Student: How does a small binder grip a surface where greasy side chains lie along beta strands, with aromatic rings, prolines and charged groups nearby? That is the problem posed by this Zn-ribbon domain-containing OB-fold protein from Sphingomonas daechungensis.

The target sequence is: MGPEQQWREALGRGEFRLQRAIASGRVFFPPRVAEPGTGDRDWEWVSASGEGVVHSVTVVNPRPPEDAYAVVLVDLAEEVRVMSNVVGVAPNQIHIGMPVRATIRGRGTNAILLFEPA

The starting minibinder, 70 residues long, is: SEERERLKKLAEEEAKEIMKSQLRFFFDPDAEYEVEAEVSDDFTVVFFTVKADGEVFEMPMPGDFFFPPR

Here is the predicted structure of the unmutated complex.
Amino acid sequence: MGPEQQWREALGRGEFRLQRAIASGRVFFPPRVAEPGTGDRDWEWVSASGEGVVHSVTVVNPRPPEDAYAVVLVDLAEEVRVMSNVVGVAPNQIHIGMPVRATIRGRGTNAILLFEPA
Amino acid sequence: SEERERLKKLAEEEAKEIMKSQLRFFFDPDAEYEVEAEVSDDFTVVFFTVKADGEVFEMPMPGDFFFPPR
Repeated sequence: MGPEQQWREALGRGEFRLQRAIASGRVFFPPRVAEPGTGDRDWEWVSASGEGVVHSVTVVNPRPPEDAYAVVLVDLAEEVRVMSNVVGVAPNQIHIGMPVRATIRGRGTNAILLFEPA
Repeated sequence: SEERERLKKLAEEEAKEIMKSQLRFFFDPDAEYEVEAEVSDDFTVVFFTVKADGEVFEMPMPGDFFFPPR
């Protein structure tokens, strides 16, 4: 079972995990076989705090009747940047510097990692 | 210049691959994504066009996510 599937199975149980390389201590995402930049395959799963700050906001406007939503880059407390969505507020209320917290929508194979205002 | 255009083409291909790998973590992981990318002349923005299941999305994204500082 590869890292991506391991990550998805943990998410399905309500657990948001990140990889941390043993030698460097660097946290990385998305799930990979080896640490980016070094190729180091010696890493461990750690529980993510879920705390982050919005780095960028892109508002996407689908055709009606679908509502607008925001694609964001989030800087996590673990010093890793992830692409996701912020939910629970209107897209025009999302701004750079806004504190956010990871939230998992759903369980099992339908679980999705998203963010909400902290 | 001709060198800048070569660098932009390489950057666009790299950005497409990165975006395709990201989409499955916050959009439908089972969808088939078609991604086109256009990099701005100063490399500060990537203009993505993403097609999934017959819908097309335009997503300008900051270049610093795709191109680390030099």

Tutor: It has to cover nonpolar surface with matching shapes while leaving polar groups a partner or access to water. Nothing here has been assayed: all structures and binding effects are a model's predictions. Each variant is built on the current lead, the best design so far, and compared with it.

Student: What does M19F/Q22M/E55Y do to the starting design?

Tutor: M19 and Q22, on the binder's helix, both touch target M83, while binder E55, on a strand, sits near the like-charged target E66. The variant is predicted to diminish binding. It has no reliable placement on the target, so contacts cannot say which mutation is responsible.

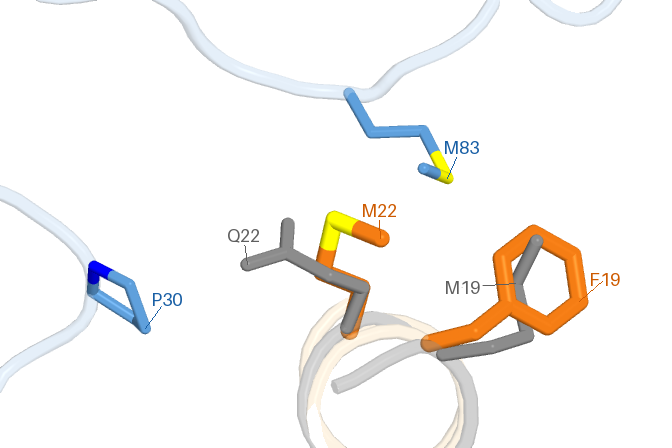
Q22M and M19F, overlaid on the earlier pose near target P30 and M83, with old side chains gray, new ones orange and target residues blue. Here and below, any dashes link polar atoms that lie close in one sampled model; the text follows the consensus of the predictions, so the two can differ.

Student: And F26L, farther along the helix?

Tutor: Binder F26 lies against target V71, M83 and S84. With leucine, predicted affinity falls. The bound arrangement is uncertain, but the smaller side chain probably covers this stretch of sheet less fully than the ring.

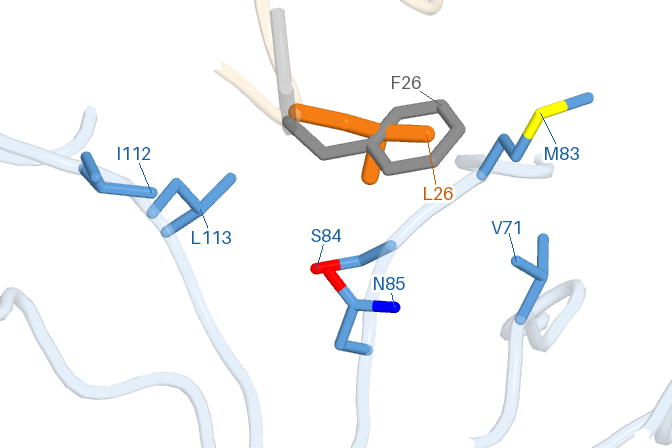
F26L among target V71, M83, S84 and L113.

Student: What about its neighbor, with F27I?

Tutor: Binder F27 rests on target Y69. This variant comes out behind in the prediction, without a dependable pose. Isoleucine branches close to the backbone, which may suit the helix end poorly or limit its reach toward the tyrosine.

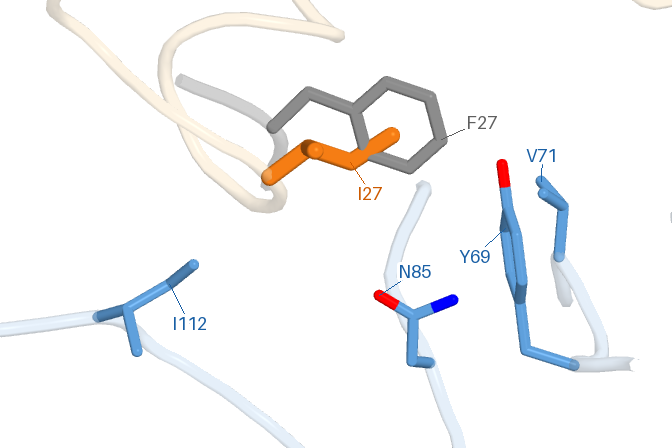
F27I beside target Y69, V71, N85 and I112.

Student: What happens with the charge reversal R24E?

Tutor: R24, on the binder's helix, forms a salt bridge with target E4 and a backbone-mediated hydrogen bond with target R8, whose positive charge is close by. The mutation is predicted to be deleterious. New contacts are unresolved, though repulsion from E4 could outweigh any attraction to R8.

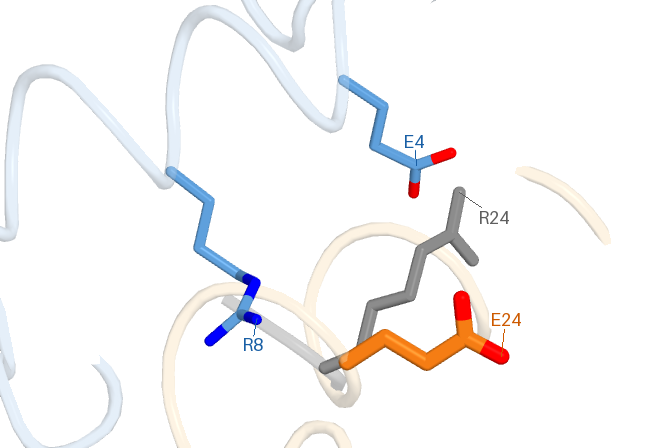
R24E with target E4 and R8.

Student: How does F27V/P60S/D64W fare?

Tutor: Binder F27 touches target Y69, and P60, on the binder's third strand, meets target T58 through packing and a backbone hydrogen bond. Binder loop residue D64 hydrogen-bonds to target H55 and pairs with R81. Predicted affinity falls sharply, and no clear pose emerges. Replacing a small charged group with a bulky indole may contribute, but the three mutations cannot be separated.

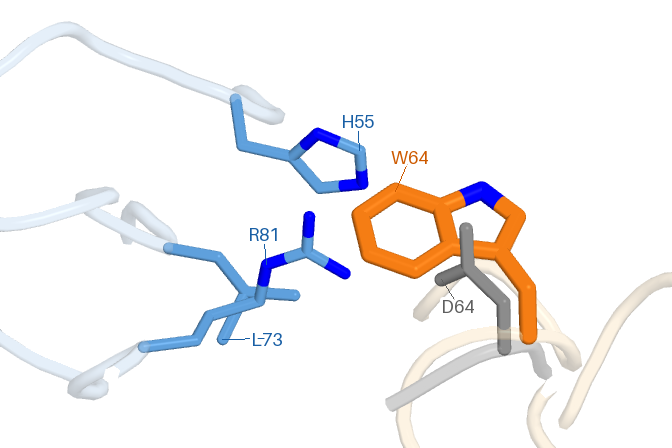
D64W, superimposed on the earlier pose, near target H55, L73 and R81.

Student: And F27M/P60V/P62L?

Tutor: Besides the residues facing target Y69 and T58, this changes binder P62, which nestles against target S56 and L73. The combination is predicted to destabilize the complex. Its geometry is unsettled; removing two prolines might loosen the strand's end, although the methionine could also matter.

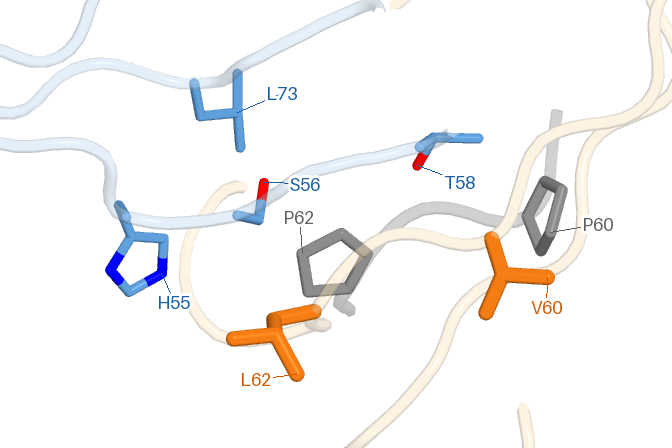
P62L and P60V alongside target H55, S56, T58 and L73.

Student: What comes of D28G/E55K/F57M?

Tutor: Binder D28, in a loop, has no consistent partner, E55 is near target E66, and F57 covers target V60. The variant comes out behind in the prediction, so the starting design remains the current lead. There is no trustworthy pose to inspect. Any benefit from the new positive charge may be offset by a floppier loop or the missing ring.

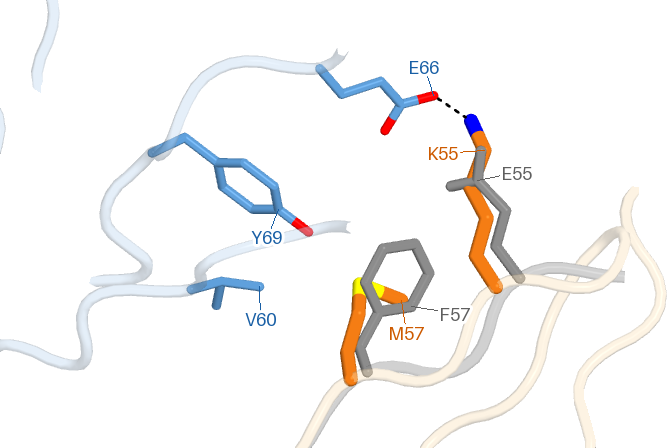
F57M and E55K near target V60, E66 and Y69.

Student: What about S21F/F25V/M59L?

Tutor: On the binder's helix, S21 makes no lasting contact, while F25 sits against target E4, W7, F29, P30 and P31. On its strand, M59 touches target V60 and V71. This variant is predicted to boost binding and becomes the current lead, with all three mutations carried forward.

F21 now occupies the patch that F25 held, from one helical turn away. V25 touches target W7 and L113 and makes a backbone-to-backbone hydrogen bond with L113. L59 meets target T58 and V71, and binder P29 gains target N110 and I112, though R24 stops packing against target E4. Plausibly, relocating the ring lets the helix end settle closer to the target, but no mutation is isolated.

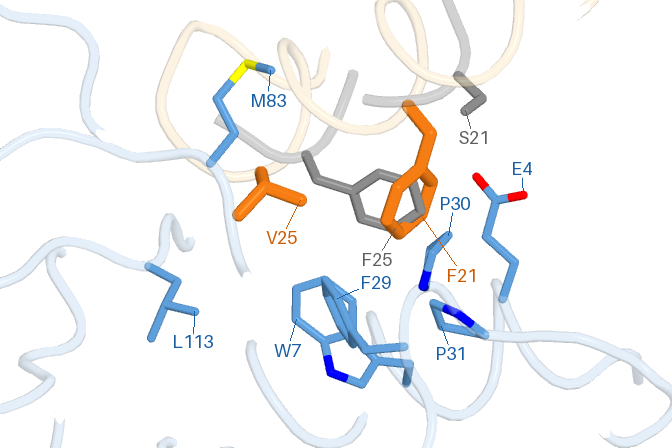
F25V and S21F with target E4, W7, F29, P30, P31 and L113.

Student: From there, what does F21L/F26M/E55H do?

Tutor: Binder F21 holds that aromatic and proline-rich patch, F26 covers target V71, M83 and S84, and E55 remains near target E66. Predicted affinity falls. L21 reaches only target P30, M26 trades target V71 for L113, and H55 finds no steady partner. Binder V25 loses its packing and hydrogen bond with target L113, while picking up target R8 and F29. Thinner coverage without the two rings is a likely explanation.

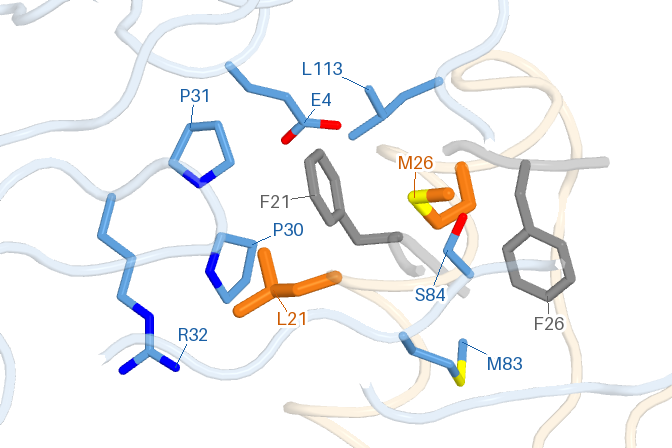
F26M and F21L near target P30, M83, S84 and L113.

Student: And D64Q alone?

Tutor: In the current lead, D64 forms a salt bridge with target R81. The mutation is predicted to diminish binding greatly, and the binder can no longer be placed with confidence. Neutral glutamine cannot keep the ion pair, which may help position the loop in this design.

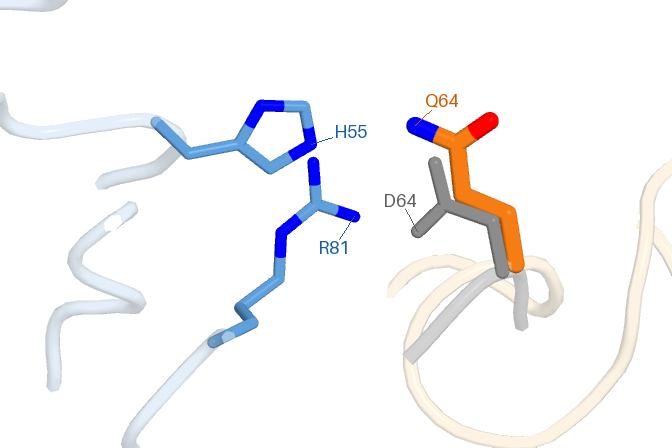
D64Q, laid over the earlier pose, beside target H55 and R81.

Student: What about F65V, next door?

Tutor: Binder F65 spreads across target L73, R81, V82 and M83. Valine is predicted to be strongly deleterious. Its contacts cannot be assigned, but it is probably too short to span that surface.

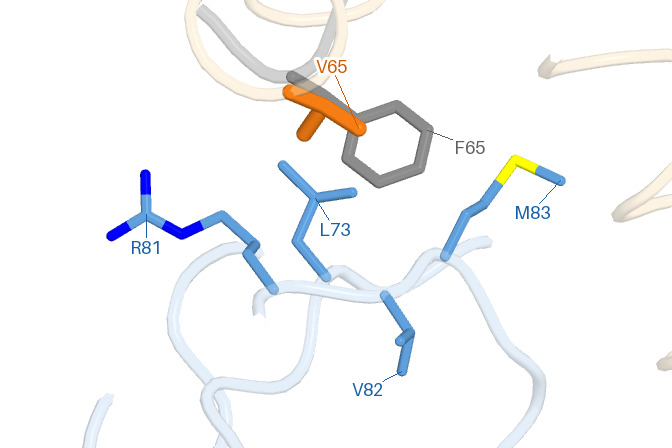
F65V with target L73, R81, V82 and M83.

Student: How does F21L/P29L/L59F turn out?

Tutor: Binder F21 covers the patch around target P30, P29 touches target N110 and I112, and L59 contacts target T58 and V71. The variant comes out far behind in the prediction, with no settled binding mode. Both variants containing F21L lose ground, which suggests the ring matters, although each carries other mutations.

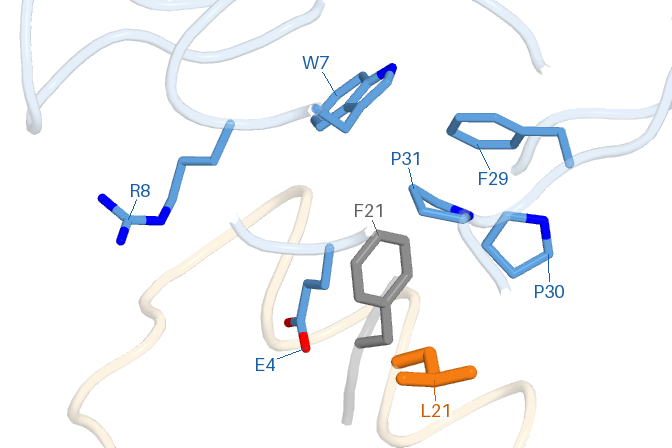
F21L amid target E4, W7, F29, P30 and P31.

Student: What does Q22W do?

Tutor: Q22, on the binder's helix, lies against target M83 and hydrogen-bonds to its backbone. Predicted affinity rises substantially, and W22 joins the current lead. The indole contacts target F29, P30, V82 and M83, bridging a loop and a strand. Burying that largely nonpolar surface probably more than repays the lost hydrogen bond. Binder F21 also loses target W7, and D64 loses its bridge to target R81, so that ion pair appears dispensable in this setting.

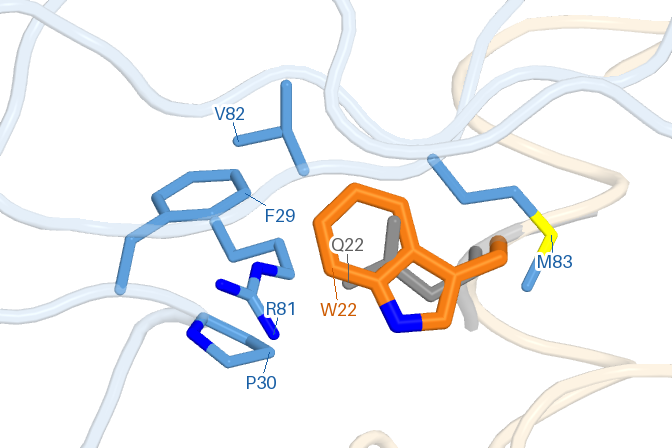
Q22W next to target F29, P30, V82 and M83.

Student: And M19W/W22I/P29H?

Tutor: Binder M19 touches target M83, W22 spans the loop and strand, and P29 sits against target N110 and I112. Together the mutations are predicted to destabilize the complex severely. No credible pose shows why. Isoleucine would cover less than the indole, and the other two may add crowding or reshape the binder's loop.

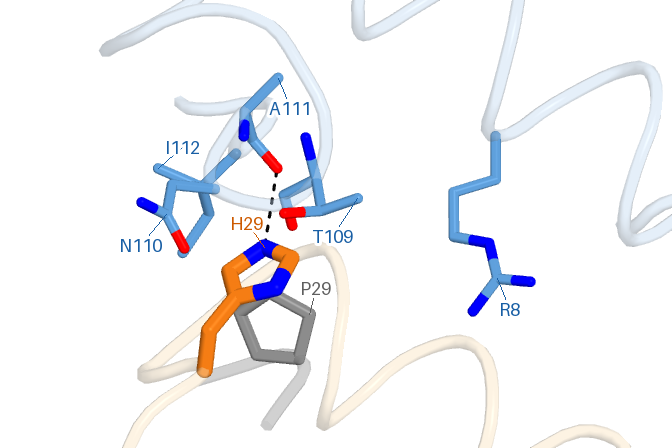
P29H near target T109, N110, A111 and I112.

Student: What happens with W22Q/V25N/P60A?

Tutor: Binder W22 reaches from target F29 to M83, V25 engages target W7 and L113, and P60 meets target T58. Predicted affinity falls steeply, leaving the arrangement in doubt. Undoing the tryptophan mutation probably explains much of this, and polar asparagine may be ill suited to valine's nonpolar surroundings.

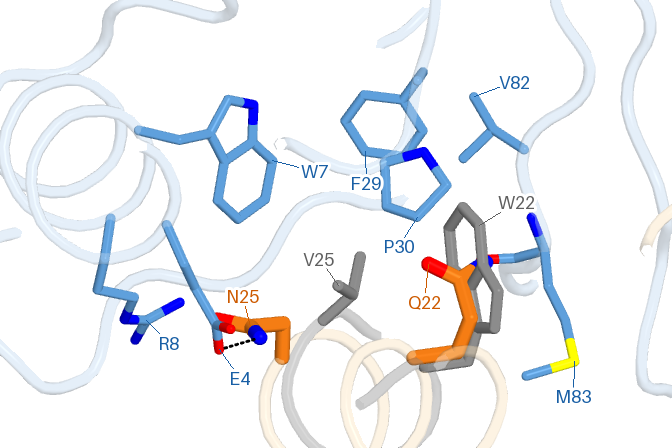
V25N and W22Q with target W7, F29, P30, V82 and M83.

Student: What about F57V?

Tutor: F57, on the binder's third strand, leans on target V60. The mutation is predicted to diminish binding markedly. The new pose is indeterminate; valine may fail to reach across, or the ring may also support the binder's own fold. Having few target neighbors evidently need not make a residue expendable.

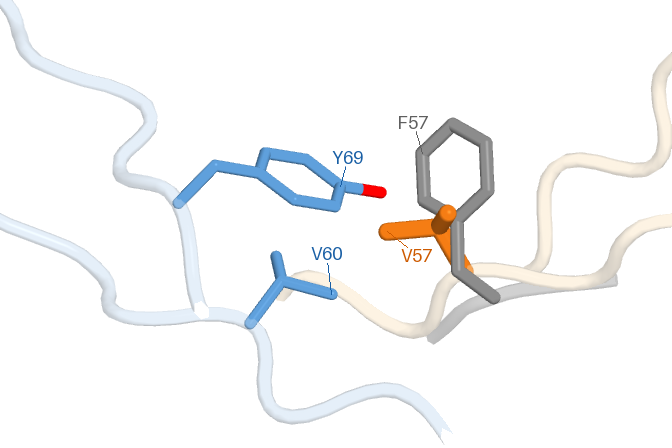
F57V, placed on the earlier pose, near target V60 and Y69.

Student: And F27Q/P60A/P69N?

Tutor: Binder F27 rests on target Y69, P60 packs and hydrogen-bonds with target T58, and P69, in the binder's tail, has no regular contact. This variant is predicted to be beneficial and becomes the current lead. Q27 now hydrogen-bonds to target Y69, A60 keeps the backbone bond to T58 without the packing, and N69 stays unengaged. Binder F26 also gains target N85.

Glutamine may suit the tyrosine's polar side, though the credit cannot be divided. P60A appears in both a gain and a loss, so its companions likely decide the result.

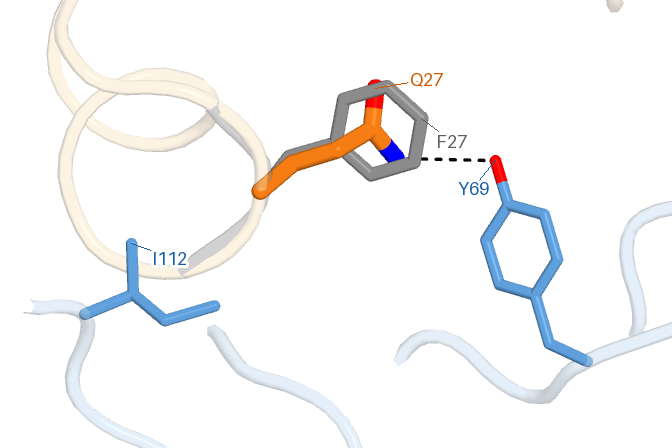
F27Q beside target Y69 and I112.

Student: Which design is best overall?

Tutor: That one, carrying S21F/Q22W/F25V/F27Q/M59L/P60A/P69N. It comes out far ahead of the start in the prediction, with a confidently modelled interface.

Its sequence is: SEERERLKKLAEEEAKEIMKFWLRVFQDPDAEYEVEAEVSDDFTVVFFTVKADGEVFELAMPGDFFFPNR

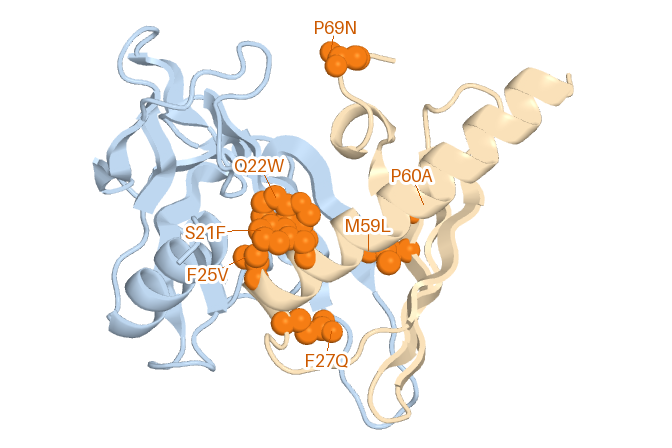
The whole final complex, with the target pale blue, the binder pale orange and side chains that differ from the start as orange spheres.

Student: So what does this target want from a binder?

Tutor: The predictions favor broad nonpolar coverage, especially around target M83, which binder M19, W22, F26, M61 and F65 all touch. Single mutations give the clearest support for large aromatic side chains at binder 22, 26 and 65, and at 57 over target V60.

Combined mutations suggest a ring at binder 21 against target P30 and P31, a compact hydrophobe at 25 beside target W7 and L113, and leucine at 59 over target V71. The best design also keeps prolines at 29 and 62, backbone hydrogen bonds to target R8, T58 and L113, and a hydrogen-bonding side chain at 27 for target Y69.

The predictions disfavor swapping the anchoring rings for smaller aliphatic groups, putting isoleucine at binder 27, or making binder 24 acidic near target E4. They also favor keeping aspartate at binder 64, although its salt bridge is absent from the final model.